Client: The target is a zinc protease from Desulfovibrio.

Target sequence: MKFSALGGLVVVVPAGFDTSRVPEIVDGKRAWIARVARRLMPRMNRMESEPELPDTVMLRAAGKTVRVVYAFSVRPFSVREKDDILELCGRYDAARVHAVLRDWLRHRARHVLVPMLLSLAKEYRISVQAVHIRLQRSRWGSCSAAGSINLNARLLFLPEELARYVCAHELAHRVYHNHSPAFWAHLESLMPGAGRLDRELRDAGDFVPRWAFVPAE

Starting minibinder: SMSPWMETLVRAMEVMWELAVTHDLNPEQLDKLEEFLEGLLRRLENGEKIPFETAKRELIRYYREKIA

Co-folded model of the target and the binder:
């Protein structure tokens, strides 16, 4: 019996496997392949259900959902945004759309995340040299020795609480430059529950649509 | 019909299944195959475009170097 990896992987031992060859060995491996399939299923289902060209972009940190509208034509490619509608017109392919969405995300993130960080900095009485919005393959943020803070534009996809936590985390590095016990005690004093939020951040990549991940070079 | 990433992943899992049965791999060797698969899936999740033939070559090399 042969199973498709699409919806069929959910219940899958691959049907194309020739169980008549080595029945004893196959029976011994059946439990293994079932466990593998169950572990991978949620991630594969998430990847498969996500359209290559999104119809919406959920900016959880801003409490907004942006609609994406596509109008294919022979005209030169153009992008317009009005009233939380992003309209892409002209000739395009998926790579072009994704590059546009990533650039748009960086721009939108500057308007949301910079004020969020600066508001926390004021509350905590921590000085900041500069704030930069990046779109990086890893890391949610960083803090240089000079006091410049980098925030990843993908923070826009996170619940506001987690985005705020990352801002607080980077601000705490202005006082403690490593992840010592003193750093964590300080961060917890700034934002009660920081330890819980740090653990939740480990799986926060699940909020990020695939088009927002930067391709490997 | 099937997306390129899905085709790569499914066909790679079929090769892993064939290796596990053909060579009667033990639990430690099966764990190593899972490590390869996890790495492949993370690359696909990050948008890396990996044709099946490339993934197959990498899997066979990994098997020879780390498992066999």
């Amino acid at each position: 019996m042969k199973f498709s990896a699409l919806g069929g992987l959910v219940v899958v031992v691959p049907a194309g496997f020739d169980t008549s060859r080595v029945p004893e060995i196959v029976d011994g491996k059946r439990a293994w392949i079932a466990r593998v399939a169950r572990r991978l299923m949620p991630r594969m289902n998430r990847m498969e259900s996500e359209p290559e060209l999104p119809d919406t972009v959920m900016l959880r940190a801003a409490g907004k959902t942006v609609r994406v509208v596509y109008a294919f034509s022979v005209r030169p490619f153009s992008v317009r945004e009005k009233d939380d509608i992003l309209e892409l017109c002209g000739r395009y392919d998926a790579a072009r759309v994704h590059a546009v969405l990533r650039d748009w995300l960086r721009h939108r993130a500057r308007h949301v995340l910079v004020p969020m960080l600066l508001s926390l900095a004021k509350e905590y009485r921590i000085s900041v040299q500069a704030v930069h919005i990046r779109l990086q393959r890893s890391r949610w943020g960083s803090c240089s020795a000079a006091g410049s803070i980098n925030l990843n534009a993908r923070l826009l996809f996170l619940p506001e609480e987690l985005a705020r936590y990352v801002c607080a985390h980077e601000l705490a590095h202005r006082v403690y430059h490593n992840h010592s016990p003193a750093f964590w005690a300080h961060l917890e004093s700034l934002m009660p529950g920081a330890g819980r939020l740090d653990r939740e951040l480990r799986d926060a990549g699940d909020f990020v649509p695939r088009w927002a991940f930067v391709p490997a070079e | 019909s099937m997306s390129p990433w899905m085709e790569t992943l499914v066909r790679a899992m079929e090769v892993m299944w064939e290796l596990a049965v053909t060579h009667d791999l033990n639990p430690e060797q099966l764990d190593k195959l899972e490590e390869f698969l996890e790495g492949l899936l993370r690359r696909l999740e990050n948008g890396e475009k990996i044709p099946f033939e490339t993934a197959k070559r990498e899997l066979i090399r990994y098997y020879r170097e780390k498992i066999a």

Consultant: Every structure and outcome here is a computed prediction, not a laboratory measurement.

Client: What does the first mutation, E45H, do?

Consultant: It ranks higher and becomes the reference, the design that later mutations build on and are compared with. On binder helix 2, Glu45 forms a salt bridge with target Arg43 and touches Met47. Histidine gives up the bridge but keeps Met47, reaches target Arg210 and Phe213, and hydrogen-bonds to the Val208 backbone. A ring that can both pack and hydrogen-bond seems to suit this spot.

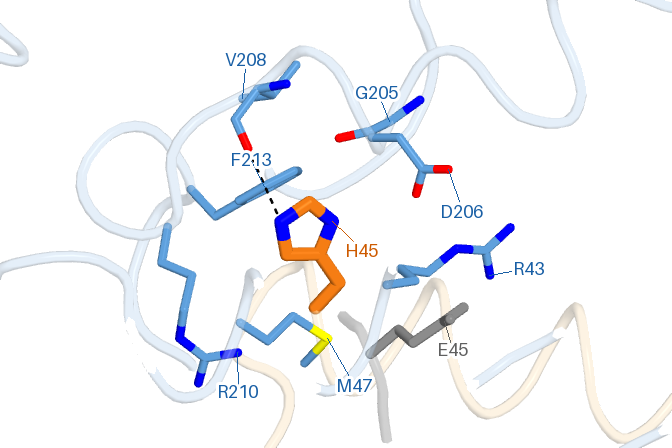
E45H, with the old side chain gray, the new one orange and target residues blue, including Arg43, Met47, Val208, Arg210 and Phe213. Dashes in these pictures mark polar contacts in a single prediction; the text follows the consensus of the predictions, so the two can differ.

Client: What about W17F, on helix 1?

Consultant: The ranking is about level, so the reference stays. Phenylalanine loses target Val26 but still meets the target's Leu9, Lys29 and Ile33, suggesting that tryptophan's extra bulk adds little.

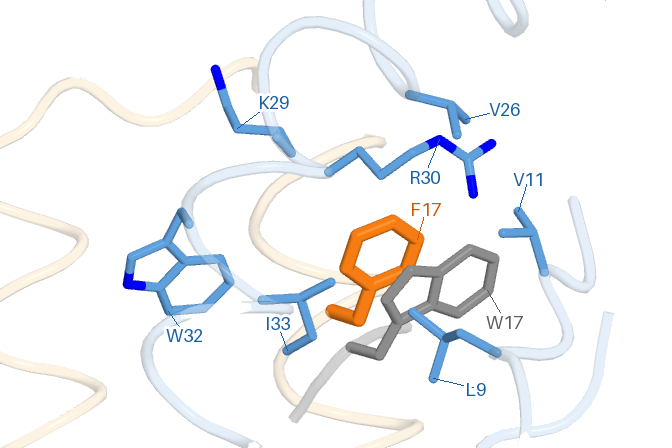
W17F beside target Leu9, Val26, Lys29 and Ile33.

Client: And N46E, on helix 2?

Consultant: This is predicted to bind more tightly and is carried forward. Both side chains lie against target Phe213, while binder His45 gains a backbone hydrogen bond to target Arg210. The negative charge may suit nearby target arginines, although no salt bridge appears.

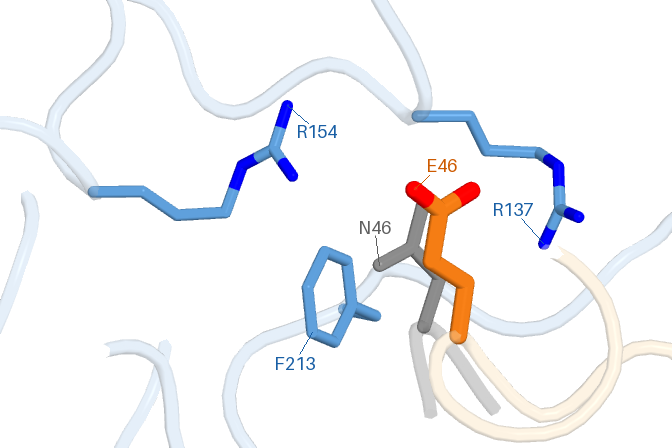
N46E with target Arg137, Arg154 and Phe213.

Client: The next step pairs V21Y with H45L.

Consultant: It ranks far lower and is dropped. In the reference, binder Val21 sits against target Ile25, Val26 and Lys29, where tyrosine may be too large. Leucine also lacks the polar ring of binder His45. The variant cannot be placed reliably, so either explanation is tentative.

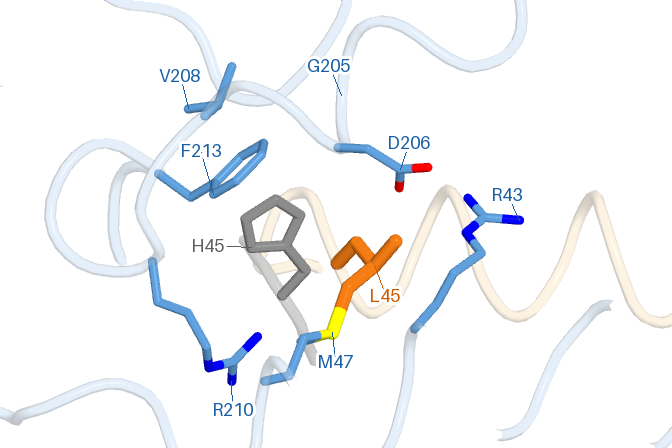
H45L among target Met47, Asp206, Val208, Arg210 and Phe213.

Client: How do L9I and L37W fare together?

Consultant: The modelled interaction gets much weaker, and neither is kept. Binder Leu9 and Leu37 normally rest on target Met44 and Leu40, respectively, but the variant has no dependable binding geometry. Isoleucine's branching near the backbone or tryptophan's bulk could spoil that hydrophobic fit.

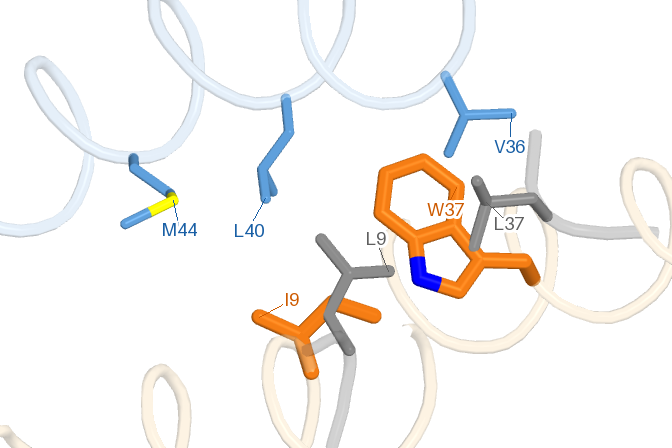
L37W and L9I near target Val36, Leu40 and Met44.

Client: What happens with L30Q and E34D?

Consultant: Predicted binding hardly changes, and the reference stands. Gln30 lies against target Trp32 as leucine does. The shorter Asp34 keeps the hydrogen bond to Trp32 and the salt bridge to target Arg39, while losing target Arg35 and Val36 at no evident cost.

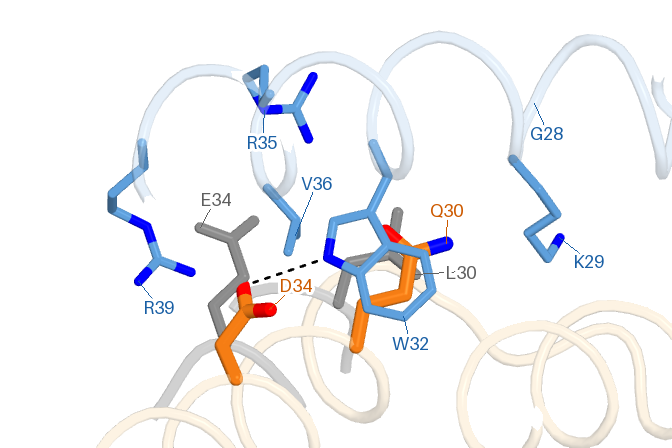
E34D and L30Q with target Trp32, Arg35, Val36 and Arg39.

Client: And V10M with G47W?

Consultant: That pair ranks far lower and is set aside. Binder Val10 touches target Leu6, and Gly47, in a binder loop, just grazes target Arg210. The loop may need glycine's flexibility, or methionine may crowd helix 1. With no trustworthy placement of the variant, the cause stays open.

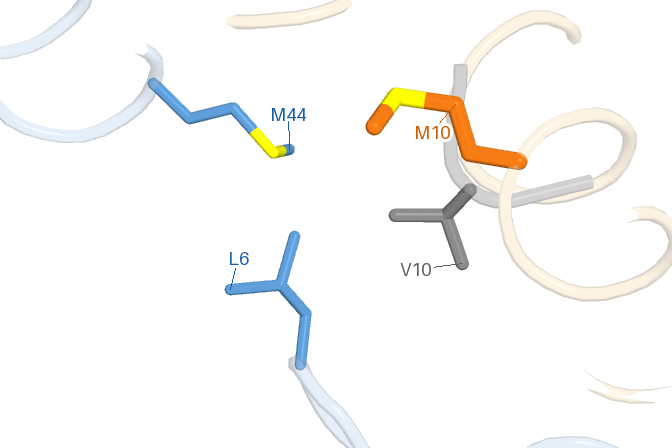
V10M laid onto the reference's pose, with target Leu6 and Met44.

Client: What about L30F plus E46I?

Consultant: It is predicted to bind far more weakly, so the reference holds. The mutations put a bulkier group next to target Trp32 and remove the charge beside target Phe213. Either could hurt, but the modelled complex is too uncertain to show new contacts.

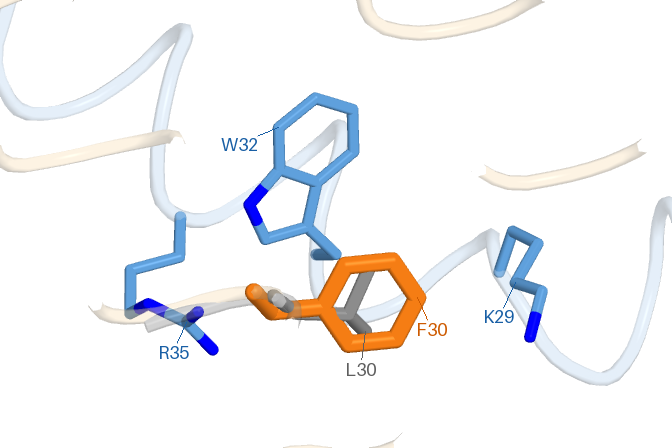
L30F beside target Lys29, Trp32 and Arg35.

Client: How does E34V do alone?

Consultant: It ranks lower and is not kept. Valine touches target Trp32 and Arg39 without glutamate's hydrogen bond or salt bridges. The binder also shifts: its Asp31 gains a bridge to target Arg35, but its Leu33 leaves Trp32 and its Glu38 loses the bridge to target Arg43. Valine's branched shape, awkward in a helix, may matter more than the missing charge.

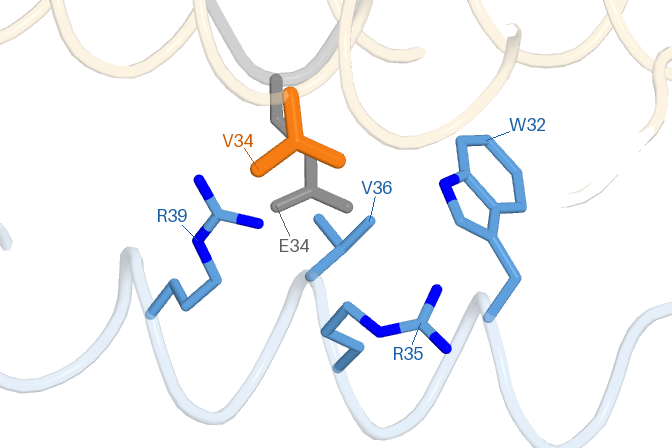
E34V with target Trp32, Arg35, Val36 and Arg39.

Client: And L41F, further along helix 2?

Consultant: The modelled interaction gets stronger, making this the reference. Leucine reaches target Arg43 and Met47, and phenylalanine adds Leu40 and Met44. The broader ring probably covers this largely hydrophobic face of the target helix more fully.

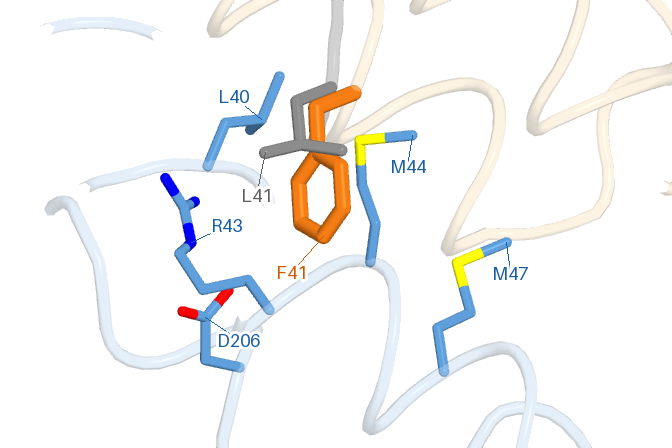
L41F against target Leu40, Arg43, Met44 and Met47.

Client: What do W17V and A20T do?

Consultant: They rank about the same and are not adopted. Val17 keeps target Ile33 but loses the target's Leu9 and Lys29, while Thr20 meets target Lys29 and Trp32 just as alanine does. Binder Glu18 picks up target Val12, perhaps offsetting some lost packing.

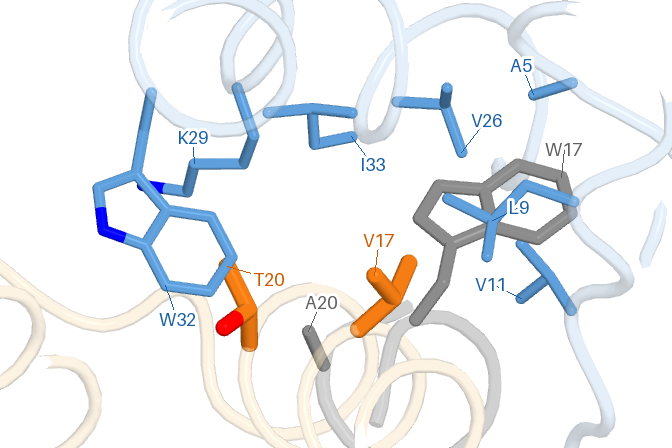
W17V and A20T near target Leu9, Lys29, Trp32 and Ile33.

Client: The next step combines L33A and E46D.

Consultant: Predicted binding is much weaker, so both are discarded. The shorter side chains still touch target Trp32 and Phe213, respectively. Elsewhere, binder Met13 loses target Leu40, binder Met16 loses Trp32, and binder Glu34 loses its hydrogen bond to Trp32. Shortening may loosen the surrounding packing, though these contacts explain neither the size of the drop nor which mutation causes it.

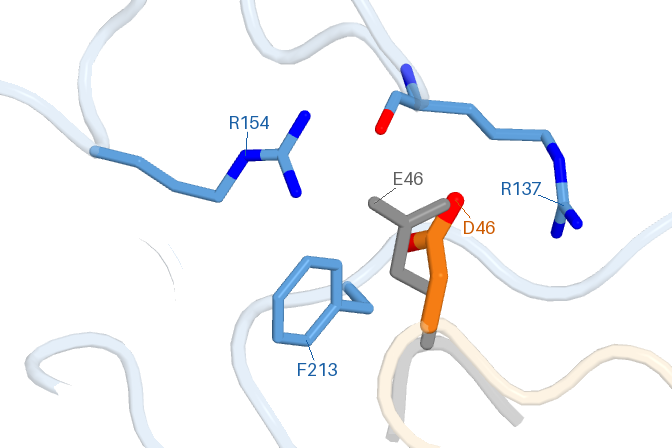
E46D with target Arg137, Arg154 and Phe213.

Client: How about M6Q with H45N?

Consultant: This ranks lower, leaving the reference in place. Gln6 keeps target Met44 and hydrogen-bonds to target Glu48, while binder Ser3 loses its own bond there. Asn45 retains target Met47 and the backbone bond to Arg210, but loses Asp206, Val208 and Phe213. That fits a preference for histidine's ring, although M6Q may contribute.

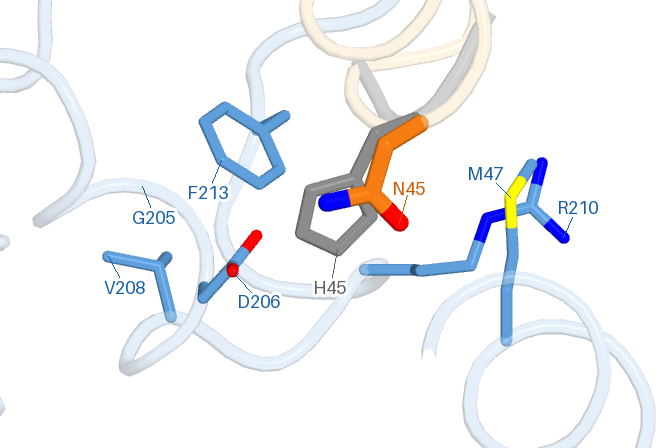
H45N among target Met47, Asp206, Val208, Arg210 and Phe213.

Client: What does M16A do?

Consultant: The modelled interaction is essentially unchanged, and the reference stays. Methionine rests on target Trp32, which alanine only brushes. Binder Glu34 also loses Trp32, and binder Leu37 loses target Leu40, while binder Val21 gains target Leu9. The long side chain appears dispensable.

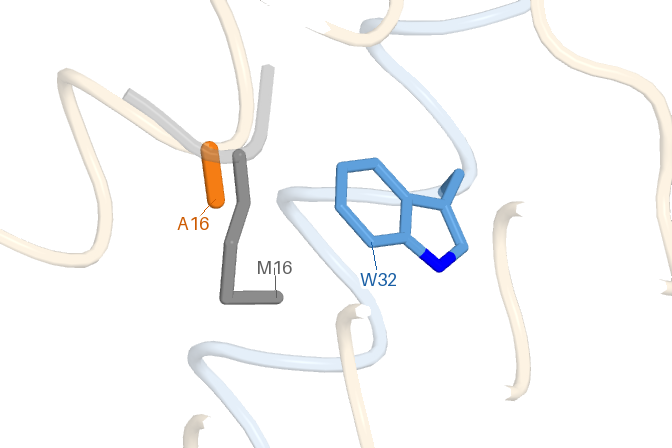
M16A beside target Trp32.

Client: And S3N with E34A?

Consultant: They rank level with the reference and are not carried forward. Asn3 loses serine's hydrogen bond to target Glu48, and Ala34 gives up the bond to target Trp32 and the bridge to Arg39. New contacts, including binder Trp17 with target Val26, may compensate. This supports the idea that valine's trouble at position 34 is its shape.

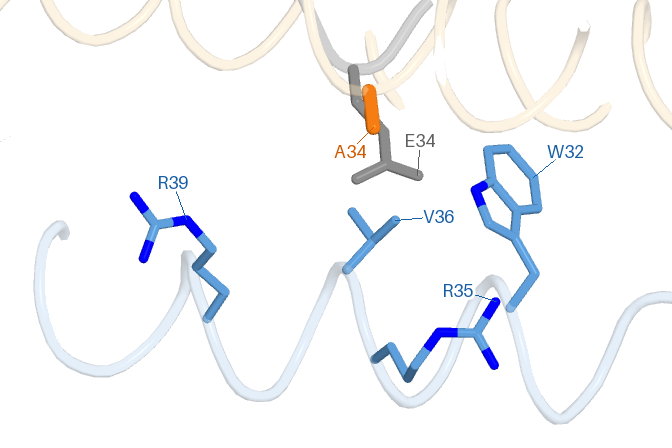
E34A with target Trp32, Arg35, Val36 and Arg39.

Client: What happens when W5D accompanies M16A?

Consultant: The pair is predicted to bind more tightly and becomes the reference. Binder Trp5 lies against target Met44, Met47 and Glu48, hydrogen-bonding to the last. Aspartate trades this for a salt bridge with target Arg210, despite Glu48's like charge nearby. Ala16 again only skims target Trp32. Along helix 1, binder Met6 and Val10 gain target Met41, and binder Leu9 replaces Met13 against target Leu40. Since M16A alone is neutral, W5D probably drives the gain, though it may depend on its partner.

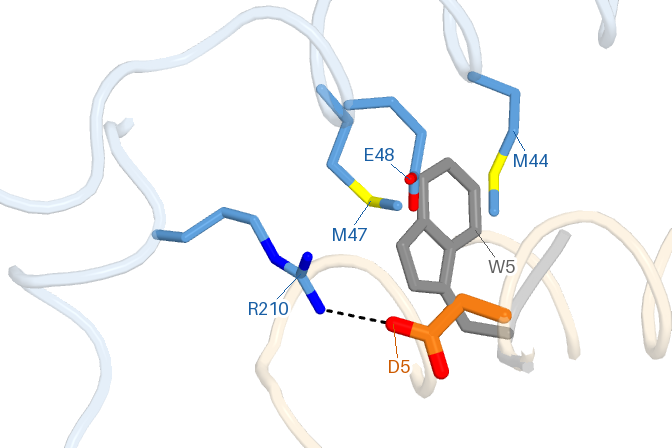
W5D with target Met44, Met47, Glu48 and Arg210.

Client: Which design is best overall?

Consultant: This last one, which carries W5D, M16A, L41F, E45H and N46E. It ranks far higher than the start, and its interface is confidently predicted.

Final sequence: SMSPDMETLVRAMEVAWELAVTHDLNPEQLDKLEEFLEGLFRRLHEGEKIPFETAKRELIRYYREKIA

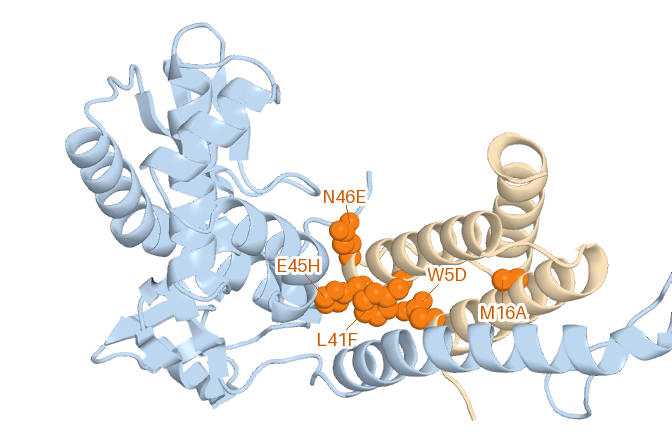
The final complex, with the target pale blue, the binder pale orange and side chains that differ from the start as orange spheres.

Client: So what does this target want from a binder?

Consultant: The predictions most clearly favor three features on binder helix 2: aromatic Phe41 across target Leu40, Arg43 and Met44; His45 packing by target Met47 and Phe213 while hydrogen-bonding to the target backbone; and acidic Glu46 beside Phe213. On helix 1, they appear to favor Asp5 facing target Arg210, followed by moderately sized hydrophobic residues at 6, 9 and 10 against target Leu40, Met41 and Met44.

The region around target Trp32 is more tolerant, accepting smaller side chains at binder positions 16, 17 and 34, though valine at 34 is disfavored. The predictions also argue for caution in replacing His45 or Glu46, shrinking Leu33, swapping Leu9 for isoleucine, or adding bulk at binder positions 10, 21, 30, 37 and 47. Those warnings all come from paired mutations, so none is established for a single position.